The surface covered by this binder combined a sheet of strands, the side of a helix and a neighboring loop. Its strands mixed charged side chains with hydrophobic ones, the helix offered both nonpolar and hydrogen-bonding groups, and the loop was small-sided and polar. The target was a transmembrane protein from the Telluria group, possibly just one domain of it, and the binder was a helical minibinder of 77 residues. None of these binders was made or assayed; all structures and effects on binding are predictions.

Target sequence: MHIKQLVLASLSAVLLAGCSPTYNWRDYTSAEGAFKVLFPAKPATHTRGIDLGGIKVDMTMTAAEVEGTTFAVGTAVAPDAALAQATLPAMRQALLRNIGASDAAETNGAAPAGATLDVDAVGKGNSGPVRLVGRFVAKGTRVYQVIVVGTPGAMPPEHTEQFLSSFKPQ

Starting binder: NSSSSLKREILRGIRLVPLMNIAPSQYPEVAEELVELAEANPEFREEIEEEAEEVLSNNEEMYEAYQAAKAARRARQ

Modelled complex:
């Protein structure tokens, strides 16, 4: 055997040995978004102007994807605390429309006092069903959505619970 | 391999669209952005268009806005 063949094999082995674990949990702190959470991979952040039930806000979404499952925190600042609470149904409904699960009757009015609204829904899709799990939270003038999206049955329950339970508004 | 990395980053960005709380009045704007993304990245056009159609397929109104934006762009060419 020639030394050139051994060198090529060694280089391949070194490259493979450098792989990170699939779920590589790390602490994430968003000073601007006023939250902490654990992400299973390096997240990306995007900000976009949106209309939440007639209220125009800038929504900042921080998300990571692992094996087809997305773990995300979205946050925005409303003009006041009452309006923050009032946007939670609109936030939920927008995501339900995106997965084709908007058949549920839309509720009018603000979320209950203590301002948390849950979601666990499966929508219809051309590429198969999509499950959305999470919650919408108002704290002061700030709103949050903490969500996991993926294929039902393929979403890892332990990792989903780890993400959702790790979220802390600051 | 920067070409593979760019493609993955673009497709991840498209998969964020259904996570945004976009109102129906904004669907045409988002649809045009997706059409422009495919045109700006012609080496990945097929993959971009397939991903956009997949992620929008559950929201009929946004999907229809996307198809209309694609058709309008082709009519101008």
């Amino acid at each position: 055997m020639h030394i050139k063949q051994l060198v090529l094999a060694s280089l391949s082995a070194v490259l493979l040995a450098g792989c990170s674990p699939t779920y590589n949990w790390r602490d994430y702190t968003s000073a601007e978004g006023a939250f902490k959470v654990l992400f299973p991979a390096k997240p990306a952040t995007h900000t976009r102007g949106i209309d939440l039930g007639g209220i125009k806000v800038d929504m900042t979404m921080t998300a990571a994807e692992v094996e087809g499952t997305t773990f995300a925190v979205g946050t925005a600042v409303a003009p006041d605390a009452a309006l923050a609470q009032a946007t939670l149904p609109a936030m939920r409904q927008a995501l339900l429309r995106n997965i084709g699960a908007s058949d549920a009757a839309e509720t009018n009015g603000a979320a209950p006092a203590g301002a948390t609204l849950d979601v666990d829904a499966v929508g219809k899709g051309n590429s198969g069903p999509v499950r959305l799990v999470g919650r919408f939270v108002a704290k002061g003038t700030r709103v949050y959505q903490v969500i996991v999206v993926g294929t039902p049955g393929a979403m890892p329950p332990e990792h989903t619970e780890q993400f959702l339970s790790s979220f802390k508004p600051q | 391999n920067s070409s593979s990395s760019l493609k993955r980053e673009i497709l991840r960005g498209i998969r964020l669209v259904p996570l945004m709380n976009i109102a129906p009045s904004q669907y045409p704007e988002v649809a045009e952005e997706l059409v422009e993304l495919a045109e700006a990245n012609p080496e990945f056009r097929e993959e971009i268009e397939e991903e956009a159609e997949e992620v929008l397929s559950n929201n009929e109104e946004m999907y229809e806005a996307y198809q209309a934006a694609k058709a309008a762009r082709r009519a101008r060419q």

The binder's first helix lay against the target's His46, Glu65 and Val149, and the following loop reached the target's Met91 and Gln145. Its second helix faced target residues Arg48 and Arg97, while the end of its third helix and the next loop met the target around Asn98 and Asn126. Every swap below was in the binder, and each mutant was compared with the reference, the best design up to that point.

Y27F+N59Y ranked far lower than the starting design. Without its hydroxyl, binder residue 27 could no longer hydrogen-bond to the target's Arg97. The binder's new Tyr59 rested against target residues Asn98 and Ile99 but lacked the hydrogen bond that Asn59 had made to Asn98. The backbone of binder Met20 also lost its bond to Asn98. Weaker anchoring on the target helix was a likely cause, though the two swaps could not be separated.

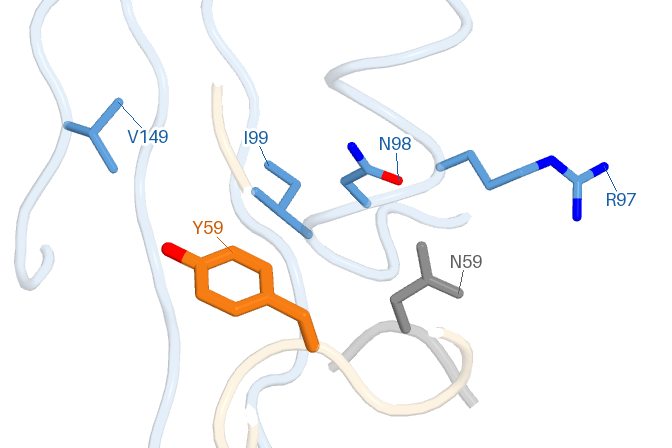
N59Y near target residues Arg97, Asn98 and Ile99, with the old side chain gray, the new one orange and the target's residues blue. The close-ups each come from a single predicted structure, whose polar contacts are dashed; the text goes by what most predictions agree on, which may be fewer bonds.

The calculation strongly disfavored V17A+I22R+N59D. In the binder's first loop, Arg22 gained a hydrogen bond to the backbone of target Gly49, but brought a positive charge close to the target's Arg48. Binder Asp59 only grazed the target's Arg97 and Asn98, and Ala17 gave up a marginal contact. Charge repulsion and a looser hold on the helix may both have contributed.

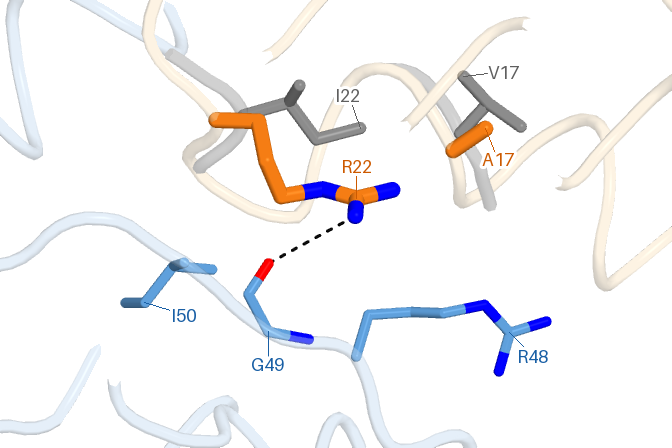
I22R and V17A, shown with the target's Arg48, Gly49 and Ile50.

R15H+I22Y+Y27K also ranked much worse. The binder's Arg15 had formed a salt bridge with target Glu65, which the shorter, mostly neutral histidine did not keep. Binder Lys27 found no stable partner, as might be expected of a cation near the target's Arg97. Binder Tyr22 hydrogen-bonded to target Arg48 and leaned on Ile50, apparently too little compensation.

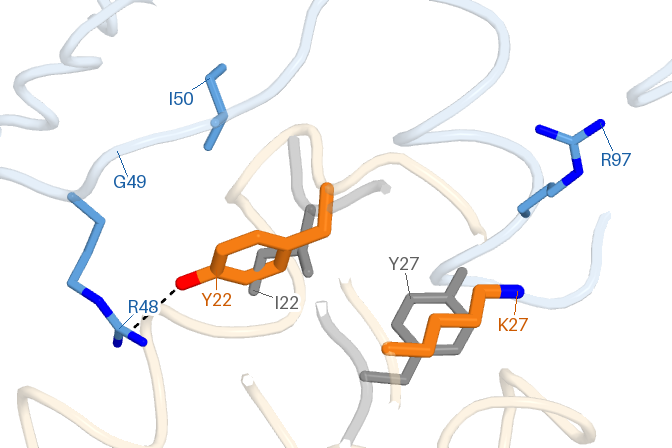
I22Y and Y27K beside target residues Arg48, Ile50 and Arg97.

I22L+V30I ranked higher and became the reference. Where the binder's Ile22 had only brushed the target, Leu22 made a backbone hydrogen bond to target Arg97. Leucine branches farther from the main chain than isoleucine does, which may have let the loop settle differently. Binder Ile30, in the second helix, remained at the fringe of target Arg48. Farther away, the binder's Glu54 and Ser57 gained hydrogen bonds to the target's Ser127.

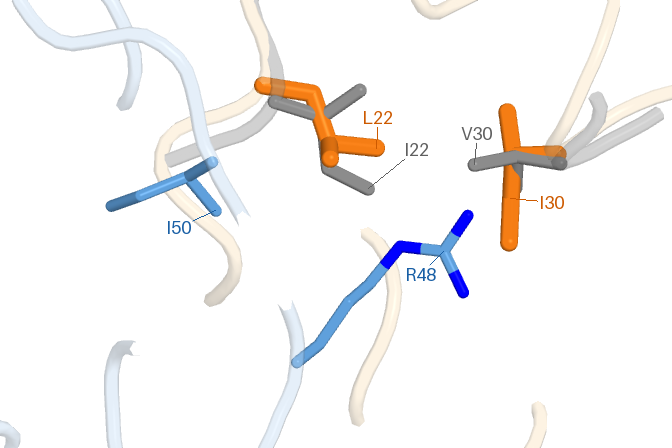
I22L and V30I with Arg48 and Ile50 of the target.

N21I+P24E+I30Q was expected to reduce affinity sharply. The binder's Asn21 had hydrogen-bonded to both the backbone of target Met91 and target Gln145, a job that isoleucine's hydrocarbon side chain cannot do. Binder residues 20, 22 and 27 also lost their original bonds to the target helix. A new salt bridge from binder Glu24 to target Arg97 and a hydrogen bond from binder Gln30 to target Arg48 did not rescue the mutant.

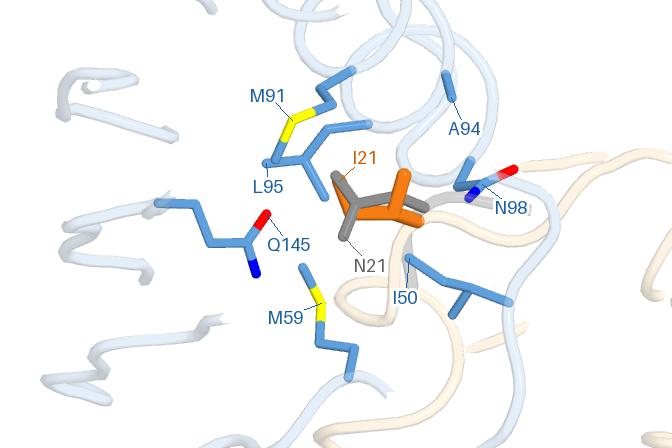
N21I among the target's Met91, Ala94, Asn98 and Gln145.

With A23S+E29D+E54K, the ranking stayed about level, and the reference was kept. The shorter Asp29 in the binder lost the salt bridge to target Arg48, suggesting that this pairing was dispensable while binder Glu33 still supplied one. Binder residue 23 remained peripheral. Binder residue 54 held the target's Ser127 through its backbone, so that bond could survive a reversal of charge.

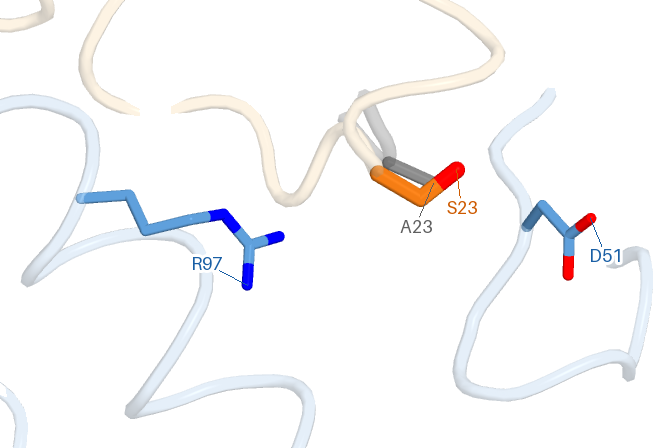
A23S next to the target's Asp51 and Arg97.

L22I+I30V+N41Y ranked lower. It undid the two accepted swaps, and the binder's hydrogen bonds from residue 22 to target Arg97 and from residues 54 and 57 to target Ser127 disappeared. Binder residue 41 lay off the interface in either form, so the reversal was the likelier explanation.

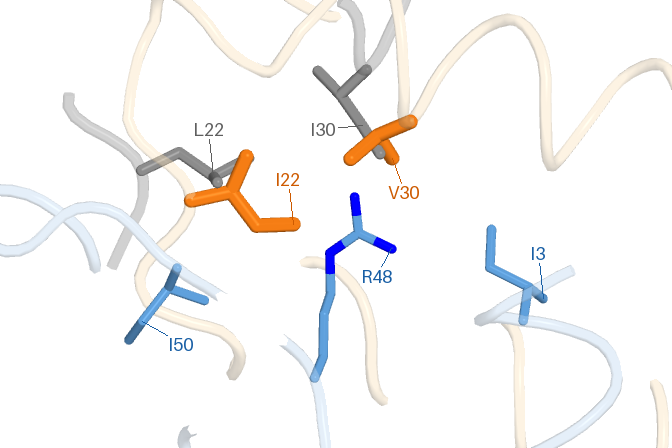
L22I and I30V near target residues Arg48 and Ile50.

E9A+G13L+Q26E was favored by the calculation and was carried forward as the new reference. In the binder's first helix, Leu13 packed against target His46, which glycine had not reached, while residue 9 stayed out of contact. Alanine and leucine are also good helix formers. Binder Glu26 lay against the target's Ile50 and Asp51, keeping a hydrogen bond to the Asp51 backbone but not the one to Gly49. Binder Leu19 and Leu22 gained packing on target Met61 and Ile50, respectively. Closer nonpolar contact along the strands may have explained the gain, but no single swap could be credited.

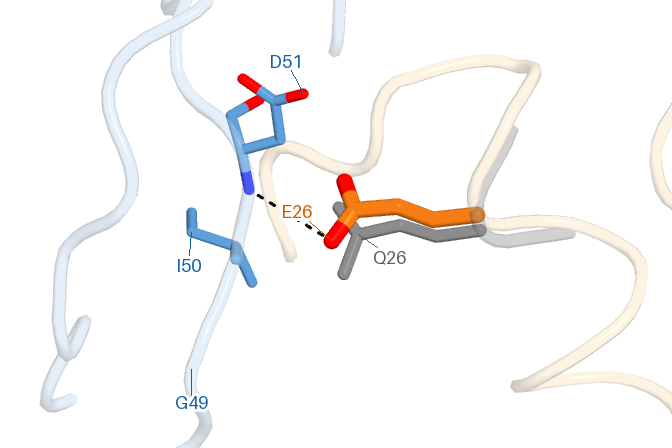
Q26E alongside the target's Gly49, Ile50 and Asp51.

L19F+Y27T+E33D ranked worse than this new reference. The binder's Phe19 reached more of the hydrophobic patch, adding target Leu95, Ile99 and Ile147 while leaving Met61. However, binder Met20 and Asn21 lost their bonds to target Asn98 and Met91, perhaps because the ring displaced the loop. Binder Thr27 made no lasting contact in place of the bond to target Arg97, whereas Asp33 kept the salt bridge to target Arg48.

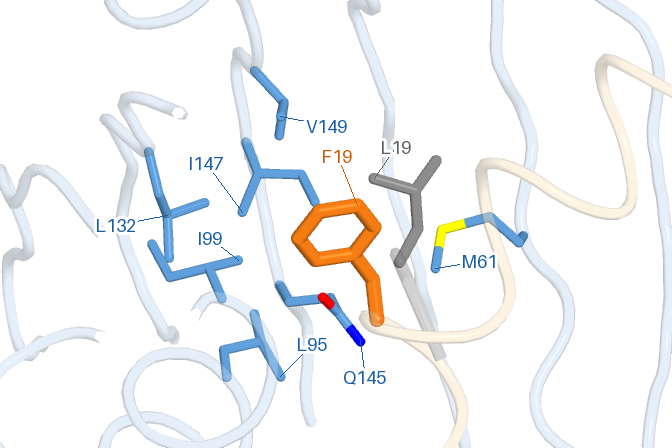
L19F amid target residues Met61, Leu95, Ile99, Ile147 and Val149.

A large drop in affinity was predicted for V17A+L19I+N21R. Binder Arg21 abandoned the site at the target's Leu52, Met91 and Gln145 and lay near target Arg48, a like charge. It found other hydrogen bonds, but binder Met20 and Leu22 lost theirs to the target helix. Binder Ile19 still touched target Met61, and Ala17 touched nothing steadily. The long cation at position 21 seemed the most disruptive of the swaps.

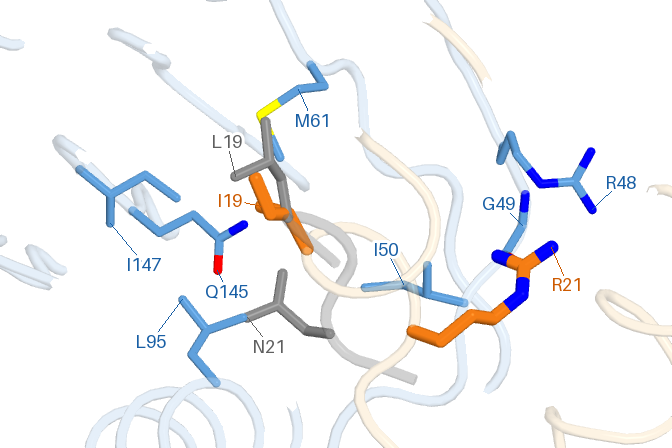
L19I and N21R with the target's Arg48, Gly49, Met61 and Gln145.

L13V+L22F+E33Q was neither favored nor disfavored, so the reference stood. The binder's Phe22 kept the backbone bond to target Arg97 and covered both Arg48 and Ile50, so there appeared to be room for a ring. Binder Val13 no longer reached target His46, Gln33 traded its salt bridge to target Arg48 for a hydrogen bond, and Arg15 lost its pairing with target Glu65. These changes may have been minor or may have offset one another.

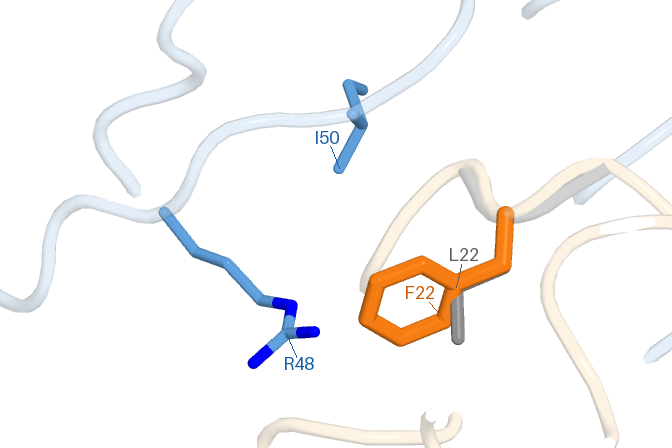
L22F beside Arg48 and Ile50 of the target.

P24Q+E29D+S57F likewise left the ranking essentially unchanged and was not adopted. Binder Gln24 and Phe57 rested on the same target residues as their predecessors, Arg97 and Asn126, which suggested tolerant positions. Once again, binder Asp29 lost the salt bridge to target Arg48 with no evident net cost.

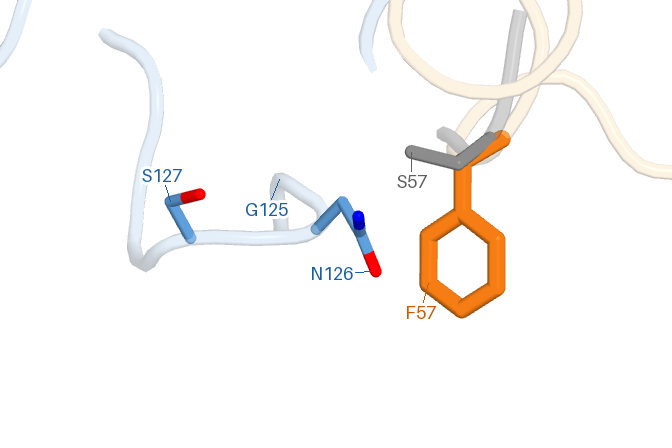
S57F by the target loop of Gly125, Asn126 and Ser127.

The calculation disfavored E26A+N58T. Binder Ala26 lost all steady contact with the target's Ile50 and Asp51, and Leu22 slipped off Ile50 too. Binder Thr58 kept the backbone bond to target Gly100, while its other hydrogen bond moved from the backbone of Ile99 to that of Asn98. Since position 58 stayed engaged, the loss at the strand was the more plausible cause.

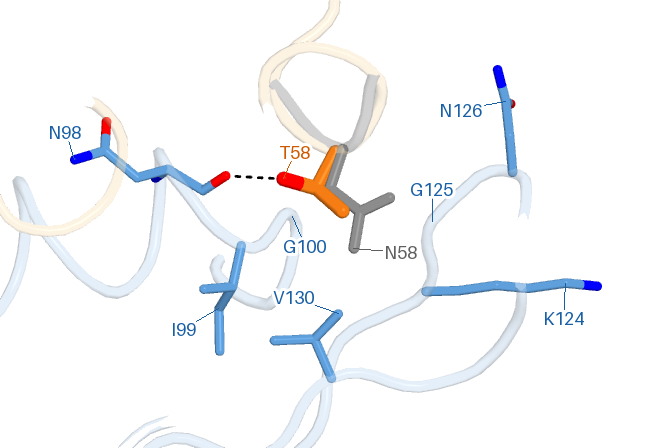
N58T with target residues Asn98, Ile99, Gly100 and Gly125.

E26Q+I30V ranked lower as well. The binder's Gln26 hydrogen-bonded to the backbones of target Gly49 and Asp51, yet Leu22 again lost its packing on target Ile50. Binder Val30 only skimmed target Arg48, as isoleucine had. The contacts did not reveal which swap was responsible, but regaining a hydrogen bond had not been enough.

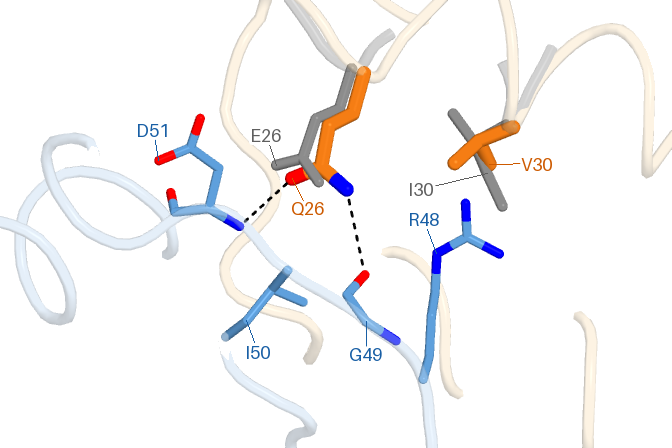
E26Q and I30V facing the target's Arg48, Gly49, Ile50 and Asp51.

E26Q+I30V+N58G was also expected to reduce affinity relative to the reference. Positions 26 and 30 behaved as in the previous mutant. Binder Gly58 kept the backbone bond to target Gly100 but lost the hydrogen bond to Ile99 and the packing on Ile99 and Gly125. Because the other two swaps had already ranked lower without it, any extra cost of glycine was unclear.

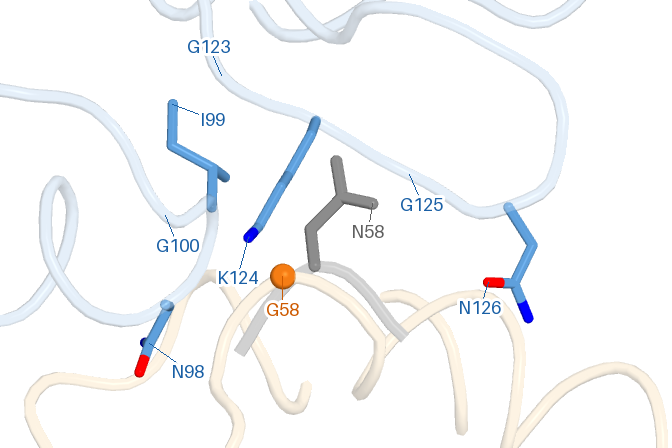
N58G near Ile99, Gly100 and Gly125 of the target.

P18M+N21G+L22I ranked worse. With no side chain, binder Gly21 lost the hydrogen bonds to target Met91 and Gln145, and binder Met20 and Ile22 lacked the backbone bonds to target Asn98 and Arg97. Binder Met18 kept its own backbone bond to Asn98 and added packing there, which apparently could not make up for the loosened loop.

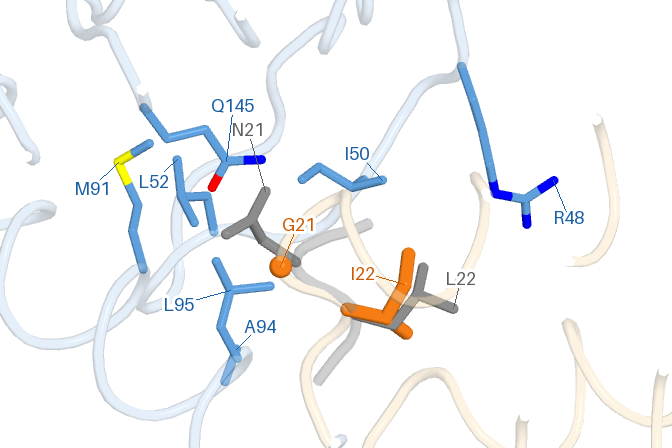
N21G and L22I with the target's Ile50, Leu52, Met91 and Gln145.

E26W+N58Q+N59T was heavily disfavored. The binder's Trp26 lay on target Gly49 and Lys56 instead of Ile50 and Asp51. The longer Gln58 lost the hydrogen bonds to target Ile99 and Gly100, and Thr59 lost the one to target Asn98. Binder Tyr27 also switched from target Arg97 to Asn98. Disturbing the strand and helix contacts together probably explained the size of the fall.

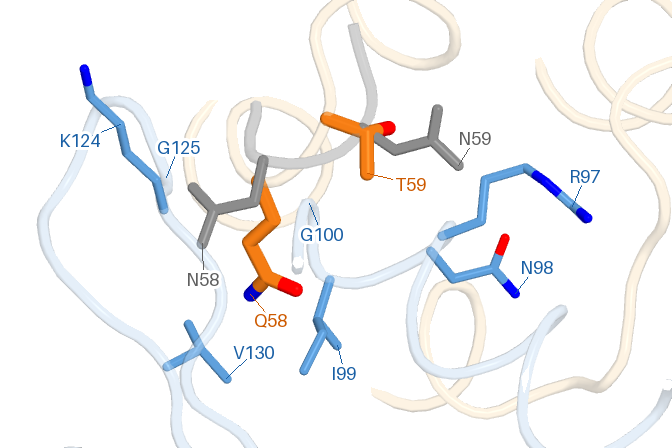
N58Q and N59T beside target residues Arg97, Asn98, Ile99 and Gly100.

The best design overall was therefore the reference carrying E9A+G13L+I22L+Q26E+V30I. It ranked better than the start, and its interface was predicted with confidence.

Final binder: NSSSSLKRAILRLIRLVPLMNLAPSEYPEIAEELVELAEANPEFREEIEEEAEEVLSNNEEMYEAYQAAKAARRARQ

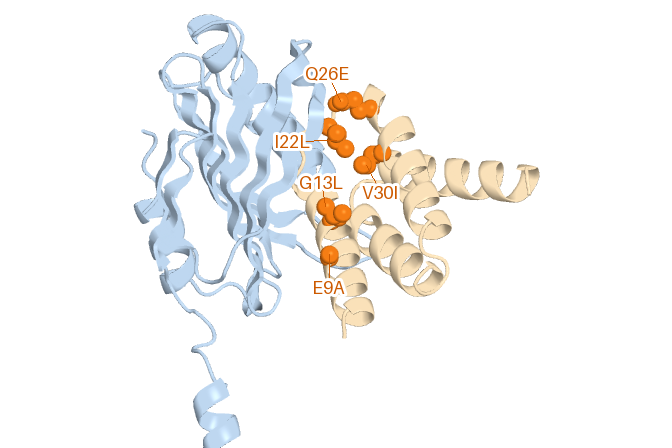
The whole final complex, with the target pale blue, the binder pale orange and side chains that differ from the start as orange spheres.

Taken together, the predictions favored a binder that held the target helix with well-placed hydrogen bonds and covered the strands with nonpolar side chains. On the polar side, they favored the binder's Asn21 for target Met91 and Gln145, Tyr27 for target Arg97, and Asn59 for target Asn98. Every mutant that replaced one of these ranked lower, although always alongside other swaps. The same held for every mutant that lost the bond from the binder's Met20 backbone to target Asn98. Binder Asn58 was also retained, reaching the backbone of target Ile99 and Gly100.

For packing, the calculation favored leucine at binder position 19, over target Met61 and Val149, and leucine at 22, by target Ile50, where phenylalanine also seemed acceptable. Binder Glu26 and Ile30 belonged to the preferred combination, as did Leu13, with less evidence that it was needed. Binder positions 23, 24, 29, 54 and 57 appeared tolerant, and no salt bridge was shown to be essential. The predictions argued against arginine at binder positions 21 or 22, close to the target's Arg48, and against adding bulk or new contacts at the expense of the hydrogen bonds to the target's Arg97 and Asn98.